The target was the flagellar protein FliO/FliZ from Neptunomonas.

Target sequence: MAWFVLAVMIMAGLGYWNWQKGQVQLNALKSSGFDVSDDLKGQPRLVVDRKNKQIALVTASGYRIIPMVSLIASDMLFDRGVQMEQDFRIELQLIASVQPAGPVYYENETLARMALDKLHAALR

Starting minibinder sequence: DEEIRLIISFLFIIFFVRFILRSGLSPEEKRELLEEALIRARIIIIDAIELFRREGRGHPSPEQRRIMRFFKRGYQEFVEELEALE

Co-folded model of the target and the binder:
């Protein structure tokens, strides 16, 4: 019983540490001049800068800024399993001259669709 | 009907871009107009994605795939022209 409680506390601590690394990267992104106008969440975390017309993907290991002009299209996809849809995500299609990015994963279709709708509104 | 409007609108953007590039405008004026054309092309692509999703098919039809490929290729070409002006 005591060892189980200790293992849970260690796992919670590692989870907090990983979350904190993501916050460091988000703060570094903000310090670079990125103006977070919309936080679309997801994994990797998708954020929008309407002022500078760019988006960014943020992970515990770093961030990547993508100008909106480089984004040809964004669309929601999922894998169709036998009994249920899963792996709901936003696919990002970039111009050929830049390195591919994404996808951005969400826990369910509703969250992915809400994020896509907000992204489309920002891109207009 | 709505698909046809999107196609016609995109064709007009193609014509506009070709007109700009062949004009006697300065490279700076061409860049500004091409940037505006890119914004309008992006809006058309977004409208097409939302239209095809709203039709509730789960998967786009072969026709819808061809239309989307046409728009995306056009957008890619417009960005290439913009980069060539720099």
């Amino acid at each position: 019983m005591a060892w189980f409680v200790l293992a849970v506390m260690i796992m919670a601590g590692l989870g907090y540490w990983n979350w904190q690394k993501g916050q460091v990267q988000l703060n570094a992104l903000k310090s670079s001049g990125f103006d977070v106008s919309d936080d679309l969440k997801g994994q990797p975390r998708l954020v929008v800068d309407r002022k500078n017309k760019q988006i960014a993907l943020v992970t515990a290991s770093g961030y990547r800024i993508i100008p909106m002009v480089s984004l040809i299209a964004s669309d929601m996809l999922f894998d169709r399993g036998v009994q249920m849809e899963q792996d709901f995500r936003i696919e990002l299609q970039l111009i050929a001259s830049v390195q591919p990015a994404g996808p951005v994963y969400y826990e369910n279709e509703t969250l992915a669709r809400m994020a896509l709708d907000k992204l489309h509104a920002a891109l207009r | 009907d709505e698909e046809i409007r999107l196609i016609i609108s995109f064709l007009f953007i193609i014509f506009f871009v070709r007109f700009i590039l062949r004009s006697g405008l300065s490279p700076e004026e061409k860049r500004e107009l091409l940037e505006e054309a890119l914004i309008r092309a992006r809006i058309i692509i977004i409208d097409a994605i939302e239209l095809f999703r709203r039709e509730g098919r789960g998967h786009p039809s072969p026709e819808q795939r061809r239309i989307m490929r046409f728009f995306k290729r056009g957008y890619q070409e417009f960005v290439e022209e913009l980069e060539a002006l720099e």

None of these binders was made or assayed, so all structures and effects on binding are computed predictions.

The first variant carried p.Arg53Lys in helix 2 of the binder, where the arginine formed a salt bridge with target Asp117. The predicted effect was strongly negative, and the starting design was kept. The lysine paired with target Asp75 instead. Positive charge alone thus seemed insufficient, perhaps because lysine lacks the reach of arginine and its broad, hydrogen-bonding guanidinium group.

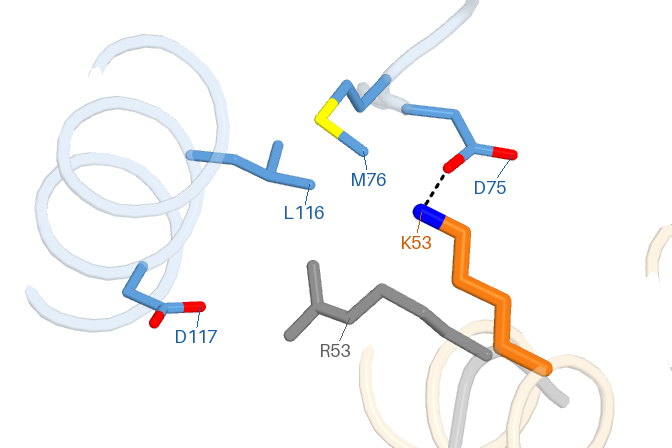
Close-up of p.Arg53Lys, with the old side chain in gray, the new one in orange, and target Asp75, Met76, Leu116 and Asp117 in blue. Dashes in these pictures mark polar contacts in a single prediction; some don't hold up in repeat predictions, and the text doesn't count them.

Also in helix 2, p.Arg42Asn replaced an arginine that lay against target Leu123 and hydrogen-bonded to its backbone. This swap was expected to reduce affinity and was not retained. The asparagine bonded to the backbone of target Leu71 and Ile72, which apparently did not make up for the longer side chain's hold on Leu123.

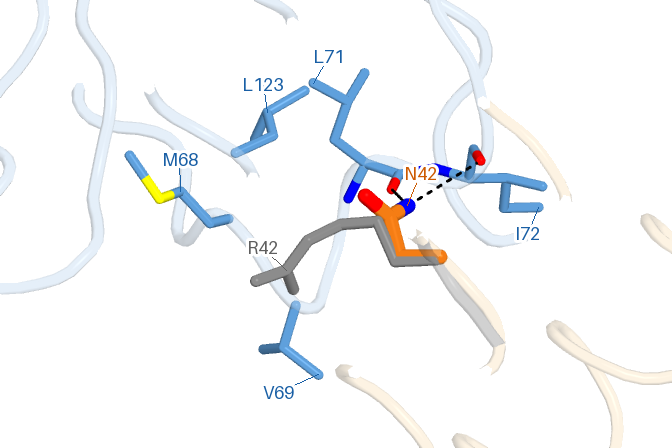
The p.Arg42Asn swap with target Leu71, Ile72 and Leu123.

The next variant combined p.Ile39Val, at a helix 2 site with no lasting target contact, with p.Arg42Tyr, at the site facing target Leu123. The pair was predicted to diminish binding greatly and was dropped. No reliable bound arrangement emerged. Losing the arginine was a plausible cause, although the two swaps could not be separated.

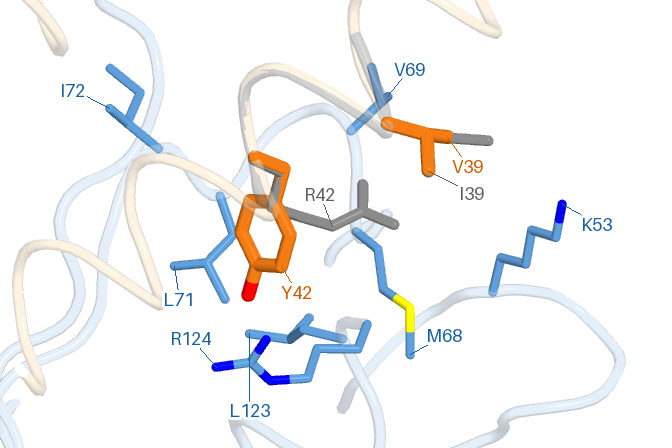
The p.Ile39Val and p.Arg42Tyr swaps overlaid on the earlier design's pose, with target residues including Lys53, Ile72 and Leu123.

With p.Arg53Val, a short hydrophobic residue replaced the arginine that paired with target Asp117. This was expected to hurt binding badly, leaving the starting design in place. The valine only grazed target Asp75. Although an unfavorable approach of binder Glu50 to target Asp117 disappeared, the loss of the arginine's salt bridge probably mattered more.

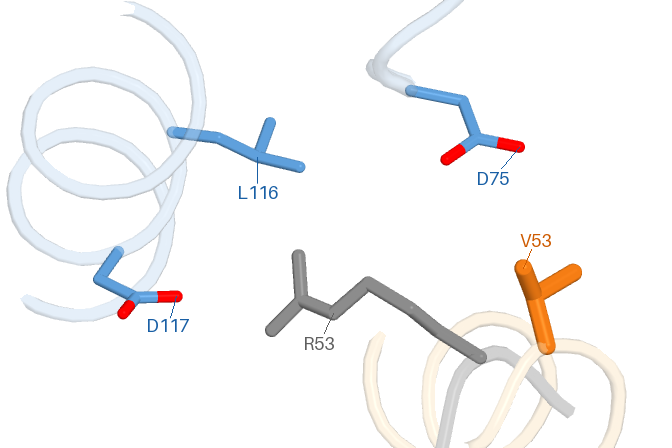
The p.Arg53Val swap with target Asp75, Leu116 and Asp117.

In helix 3, p.Tyr75Arg changed a tyrosine that rested on target Ile72 and hydrogen-bonded to the backbone of target Val69. A large reduction in affinity was predicted, and the swap was discarded. The binder could not be placed with confidence. A flexible, charged side chain was presumably a poor substitute for a ring that both covered a nonpolar surface and positioned a hydroxyl group.

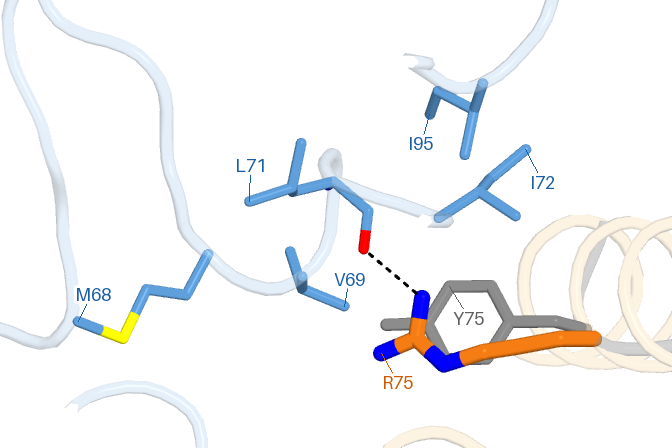
The p.Tyr75Arg swap with target Val69, Ile72 and Ile95.

The p.Ile49Pro swap altered a helix 2 residue that sat against target Asp75 and His120. Its predicted effect was negative, so isoleucine stayed. The proline made no persistent contact, and neighboring binder Glu50 lost its bonds to target His120 and Arg124. Because proline cannot donate a backbone hydrogen bond, it may have distorted this turn of the helix.

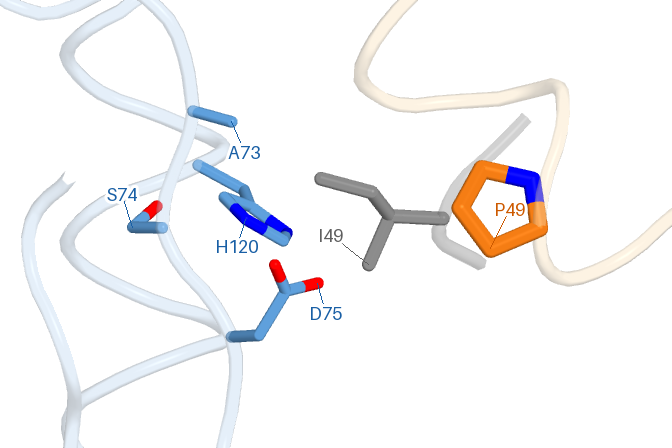
The p.Ile49Pro swap with target Ala73, Ser74, Asp75 and His120.

Another variant joined p.Ile39Ser, at the noncontacting helix 2 site, to p.Lys72Phe in helix 3, where the lysine lay across target Ile72 and Gln93 and hydrogen-bonded to the latter. Together they were predicted to diminish binding sharply, and the variant was set aside. It yielded no dependable complex. Phenylalanine could not have supplied the lysine's hydrogen bond, but its share of the loss was not isolated.

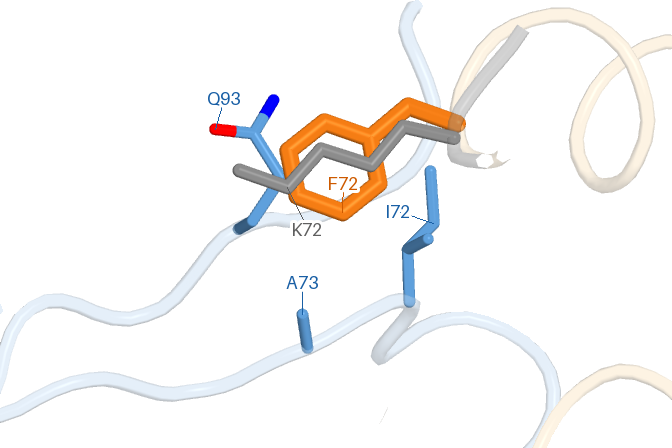
The p.Lys72Phe swap with target Ile72, Ala73 and Gln93.

One turn along helix 3, p.Gln76Asn shortened a glutamine that nestled against the target loop at Ile95 and Ala96 and bonded to the Ala96 backbone. The swap was expected to reduce affinity substantially and was rejected. Asparagine kept the hydrogen bond but lost the packing, suggesting that glutamine's extra methylene was needed for a close fit to the loop.

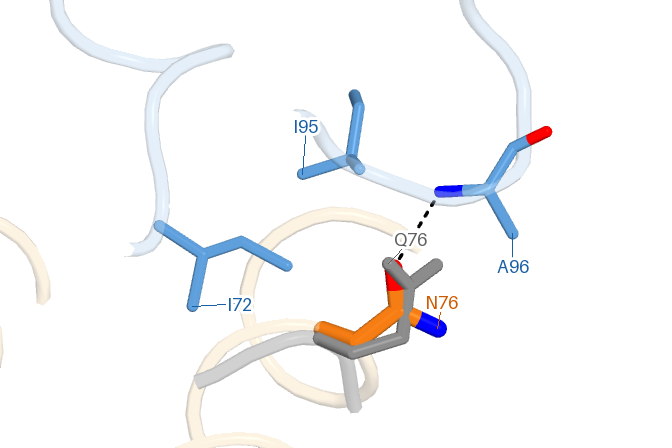
The p.Gln76Asn swap with target Ile72, Ile95 and Ala96.

In helix 2, p.Ile45Met replaced a residue that only brushed target Ile72 and Ala73. The predicted effect was strongly negative, and the starting design remained the best design so far. Methionine actually made fuller contact with target Ile72, so the contacts did not explain the result.

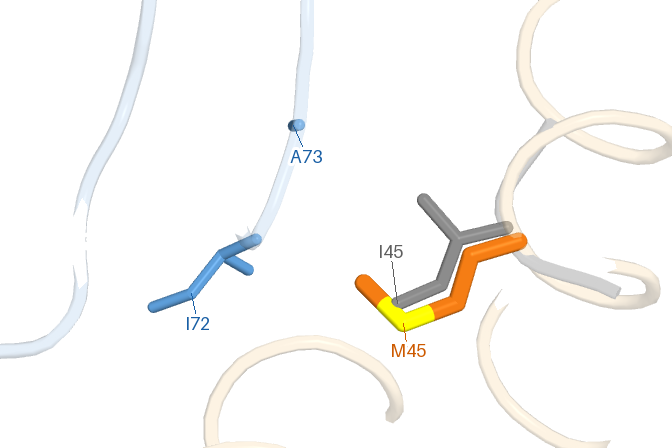
The p.Ile45Met swap with target Ile72 and Ala73.

The following variant paired p.Phe16Asp in helix 1 with p.Ile39Ser in helix 2, neither original residue having a consistent contact with the target. It was expected to enhance affinity and became the best design so far, with both swaps carried forward. The new residues did not engage the target either, leaving the gain unexplained by their contacts. Replacing two hydrophobic side chains with polar ones may have suited the binder's own fold or surface, but neither swap could be credited alone.

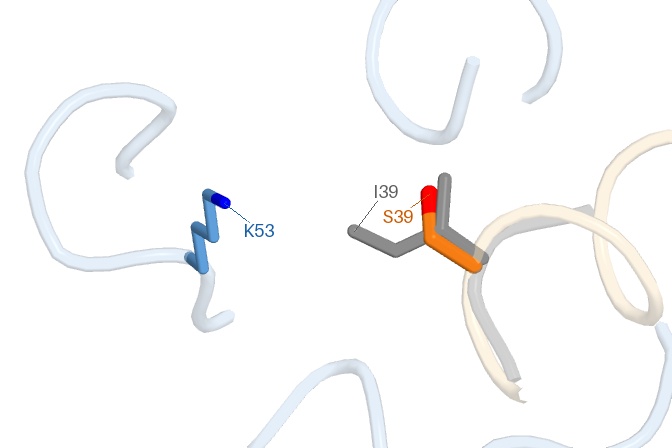
The p.Ile39Ser swap with target Lys53.

On this new background, p.Glu50Asp shortened the helix 2 glutamate that hydrogen-bonded to target His120 and formed a salt bridge with target Arg124. The change was predicted to diminish binding and was not adopted. Aspartate preserved both interactions, but binder Glu83 lost a hydrogen bond to target Ser97. Reaching the same partners with a shorter side chain may have shifted the binder at a cost elsewhere.

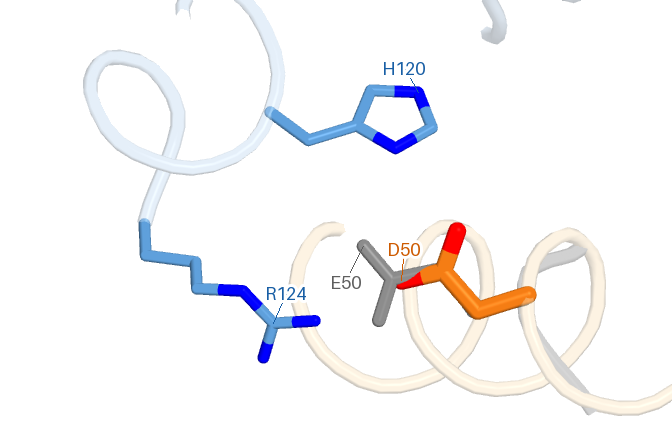
The p.Glu50Asp swap with target His120 and Arg124.

Two helix 2 arginines changed together in p.Arg42Lys and p.Arg53Leu; the former had held target Leu123, and the latter had paired with target Asp117. The combination was expected to hurt binding severely, and both arginines were kept. No trustworthy binding mode was found. Leucine could not form a salt bridge and lysine might not reproduce the hold on Leu123, so either swap could have contributed.

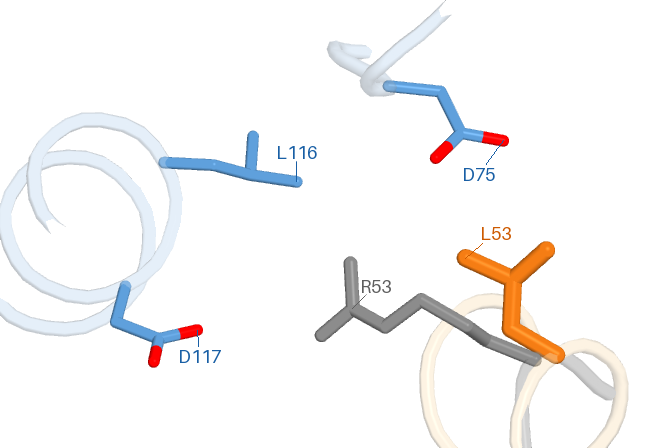
The p.Arg53Leu swap overlaid on the earlier design's pose, with target Asp75, Leu116 and Asp117.

The p.Arg42Asn swap then recurred, now in the design bearing Asp16 and Ser39, again removing the arginine that gripped target Leu123. Its predicted effect was strongly negative, and it was discarded. This time the binder's position was uncertain. Losses on two backgrounds supported the inference that a short amide could not do the arginine's job.

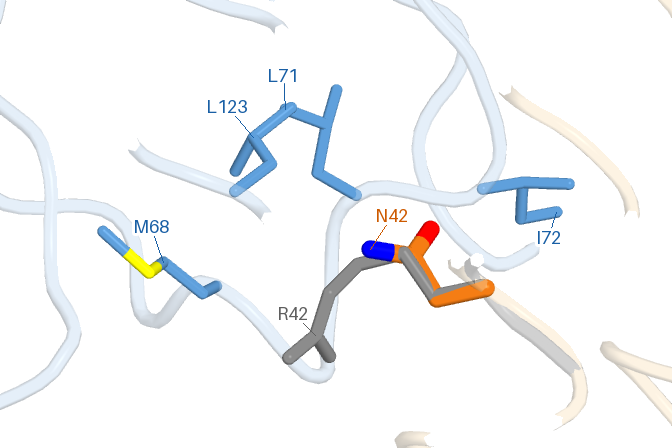
The p.Arg42Asn swap laid onto the earlier design's pose, with target Leu71, Ile72 and Leu123.

Next, p.Ile43Lys in helix 2 and p.Leu82Glu in helix 3 replaced residues that lightly touched target Arg124 and Val69, respectively. The variant was expected to reduce affinity greatly and went no further. Its placement was too uncertain to assign contacts. A positive charge near the target arginine and a carboxylate near the nonpolar valine were both possible liabilities.

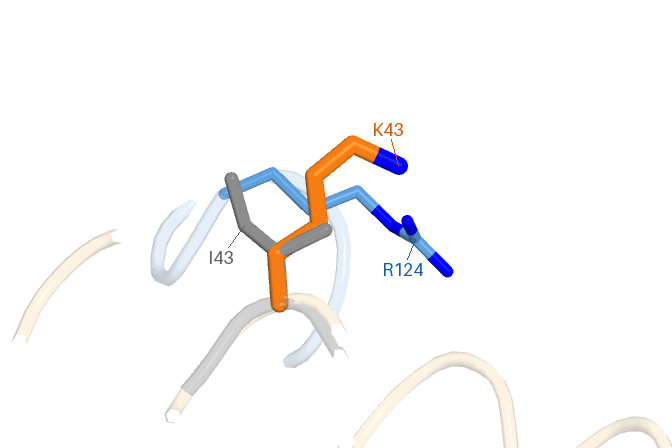
The p.Ile43Lys swap overlaid on the earlier design's pose, with target Arg124.

In helix 3, p.Val79Ala trimmed a side chain that leaned on target Ile95. The swap was predicted to boost binding, and it joined Asp16 and Ser39 in the best design so far. Alanine still met Ile95, and binder Tyr75 now packed against that residue too. The smaller side chain probably made room for the ring, and alanine's greater preference for helices may also have helped.

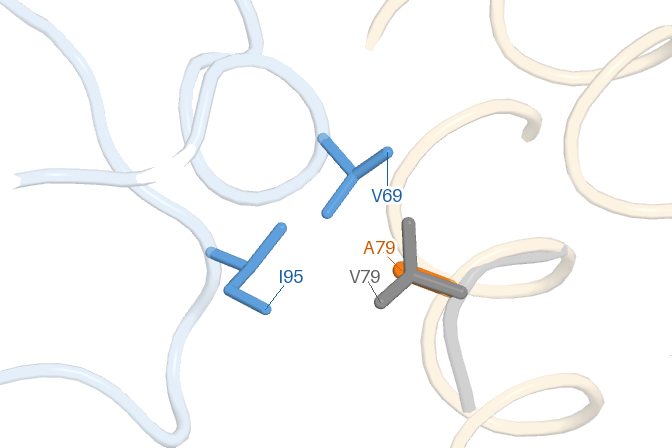
The p.Val79Ala swap with target Val69 and Ile95.

In that design, p.Arg42Tyr alone replaced the arginine that lay along target Leu123 and bonded to its backbone. It was expected to hurt binding considerably and was not kept. No convincing complex was obtained. The rigid, neutral ring was presumably unable to follow the arginine's path to the backbone, so bulk seemed no substitute.

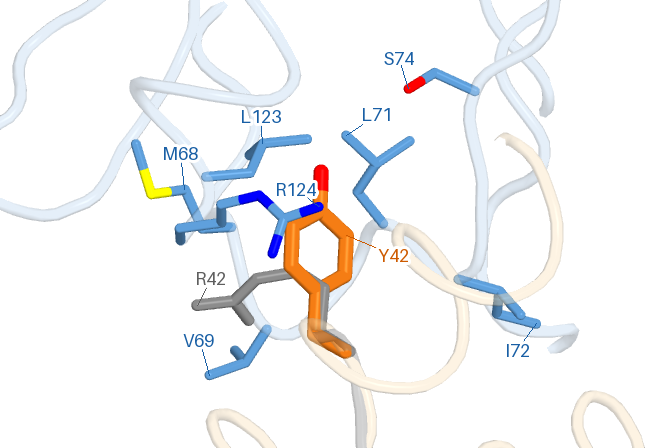
The p.Arg42Tyr swap laid onto the earlier design's pose, with target residues including Ile72, Leu123 and Arg124.

A further variant combined p.Arg42Tyr with p.Arg53Lys. In the best design so far, binder Arg42 still held target Leu123, whereas binder Arg53 now paired with target Asp75 and lay near the like-charged target Arg113. The predicted effect was strongly negative, and neither swap was retained. The variant had no well-defined position on the target. Each swap had already been unfavorable alone, so both may have contributed.

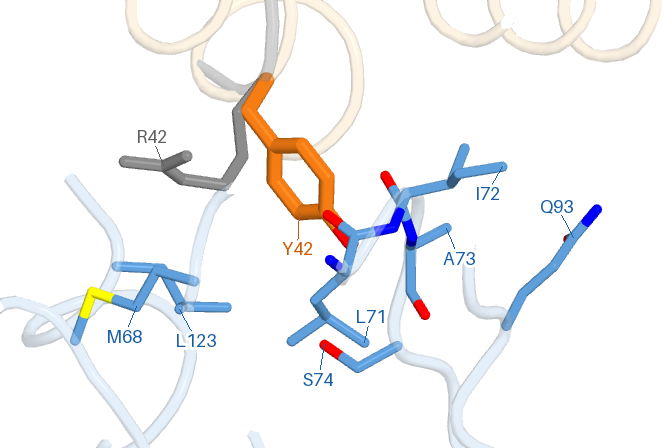
The p.Arg42Tyr swap overlaid on the earlier design's pose, with target residues including Ile72, Gln93 and Leu123.

In helix 2, p.Ile46Lys changed an isoleucine seated against target His120, Leu123 and Arg124. The swap was expected to reduce affinity greatly and was rejected. No credible complex emerged. Lysine probably spoiled a snug nonpolar fit while bringing a positive charge close to target Arg124.

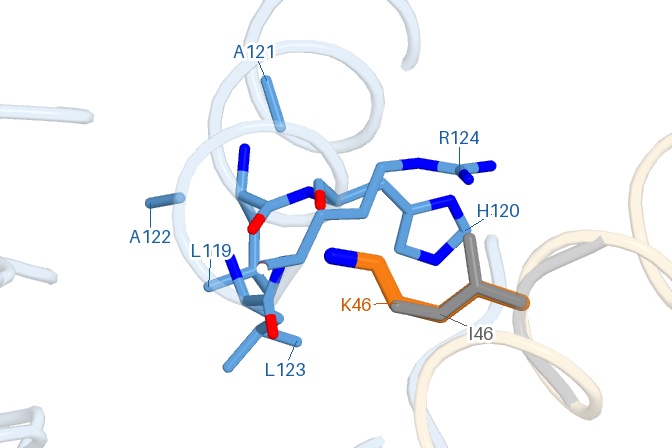
The p.Ile46Lys swap laid onto the earlier design's pose, with target His120, Leu123 and Arg124.

The p.Leu21Val swap, at a helix 1 site without sustained target contact, was accompanied by p.Arg42Tyr at the site facing target Leu123. This pair was predicted to diminish binding steeply and was dropped. The bound arrangement could not be reliably modelled. The tyrosine was probably enough to account for the loss, while the valine's own effect remained unknown.

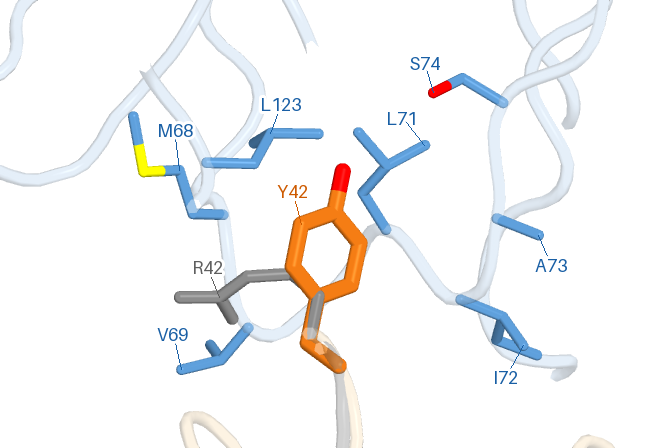
The p.Arg42Tyr swap overlaid on the earlier design's pose, with target residues including Val69, Ile72 and Leu123.

The best design overall carried p.Phe16Asp, p.Ile39Ser and p.Val79Ala. It had a confidently modelled interface and was predicted to bind better than the starting design.

Final minibinder sequence: DEEIRLIISFLFIIFDVRFILRSGLSPEEKRELLEEALSRARIIIIDAIELFRREGRGHPSPEQRRIMRFFKRGYQEFAEELEALE

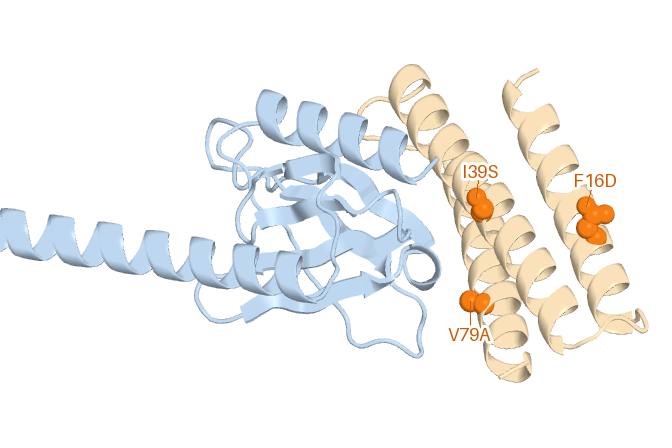
The whole final complex, with the target in pale blue, the binder in pale orange and the side chains that differ from the start as orange spheres.

The predictions favored a binder that engaged this target through two helices. On helix 2, they favored arginine at position 42 to reach the backbone of target Leu123, nonpolar Ile46 against target His120, Leu123 and Arg124, and isoleucine over methionine at position 45. Binder Asp47 and Glu50 complemented target Arg124, with the longer acid preferred at position 50. Position 53 called for arginine, whether its partner was target Asp117 or Asp75.

On helix 3, the favored arrangement had Lys72 bonded to target Gln93, aromatic Tyr75 across target Val69, Ile72 and Ile95, and the full length of Gln76 against target Ile95 and Ala96. A small alanine at position 79 and a hydrogen bond from Glu83 to target Ser97 completed that face. The predictions argued against replacing either interface arginine, shortening Glu50 or Gln76, placing a positive charge at position 46 or 75, and putting proline at position 49. They favored keeping the established contacts while trimming bulk beside target Ile95 and making binder positions 16 and 39 polar together.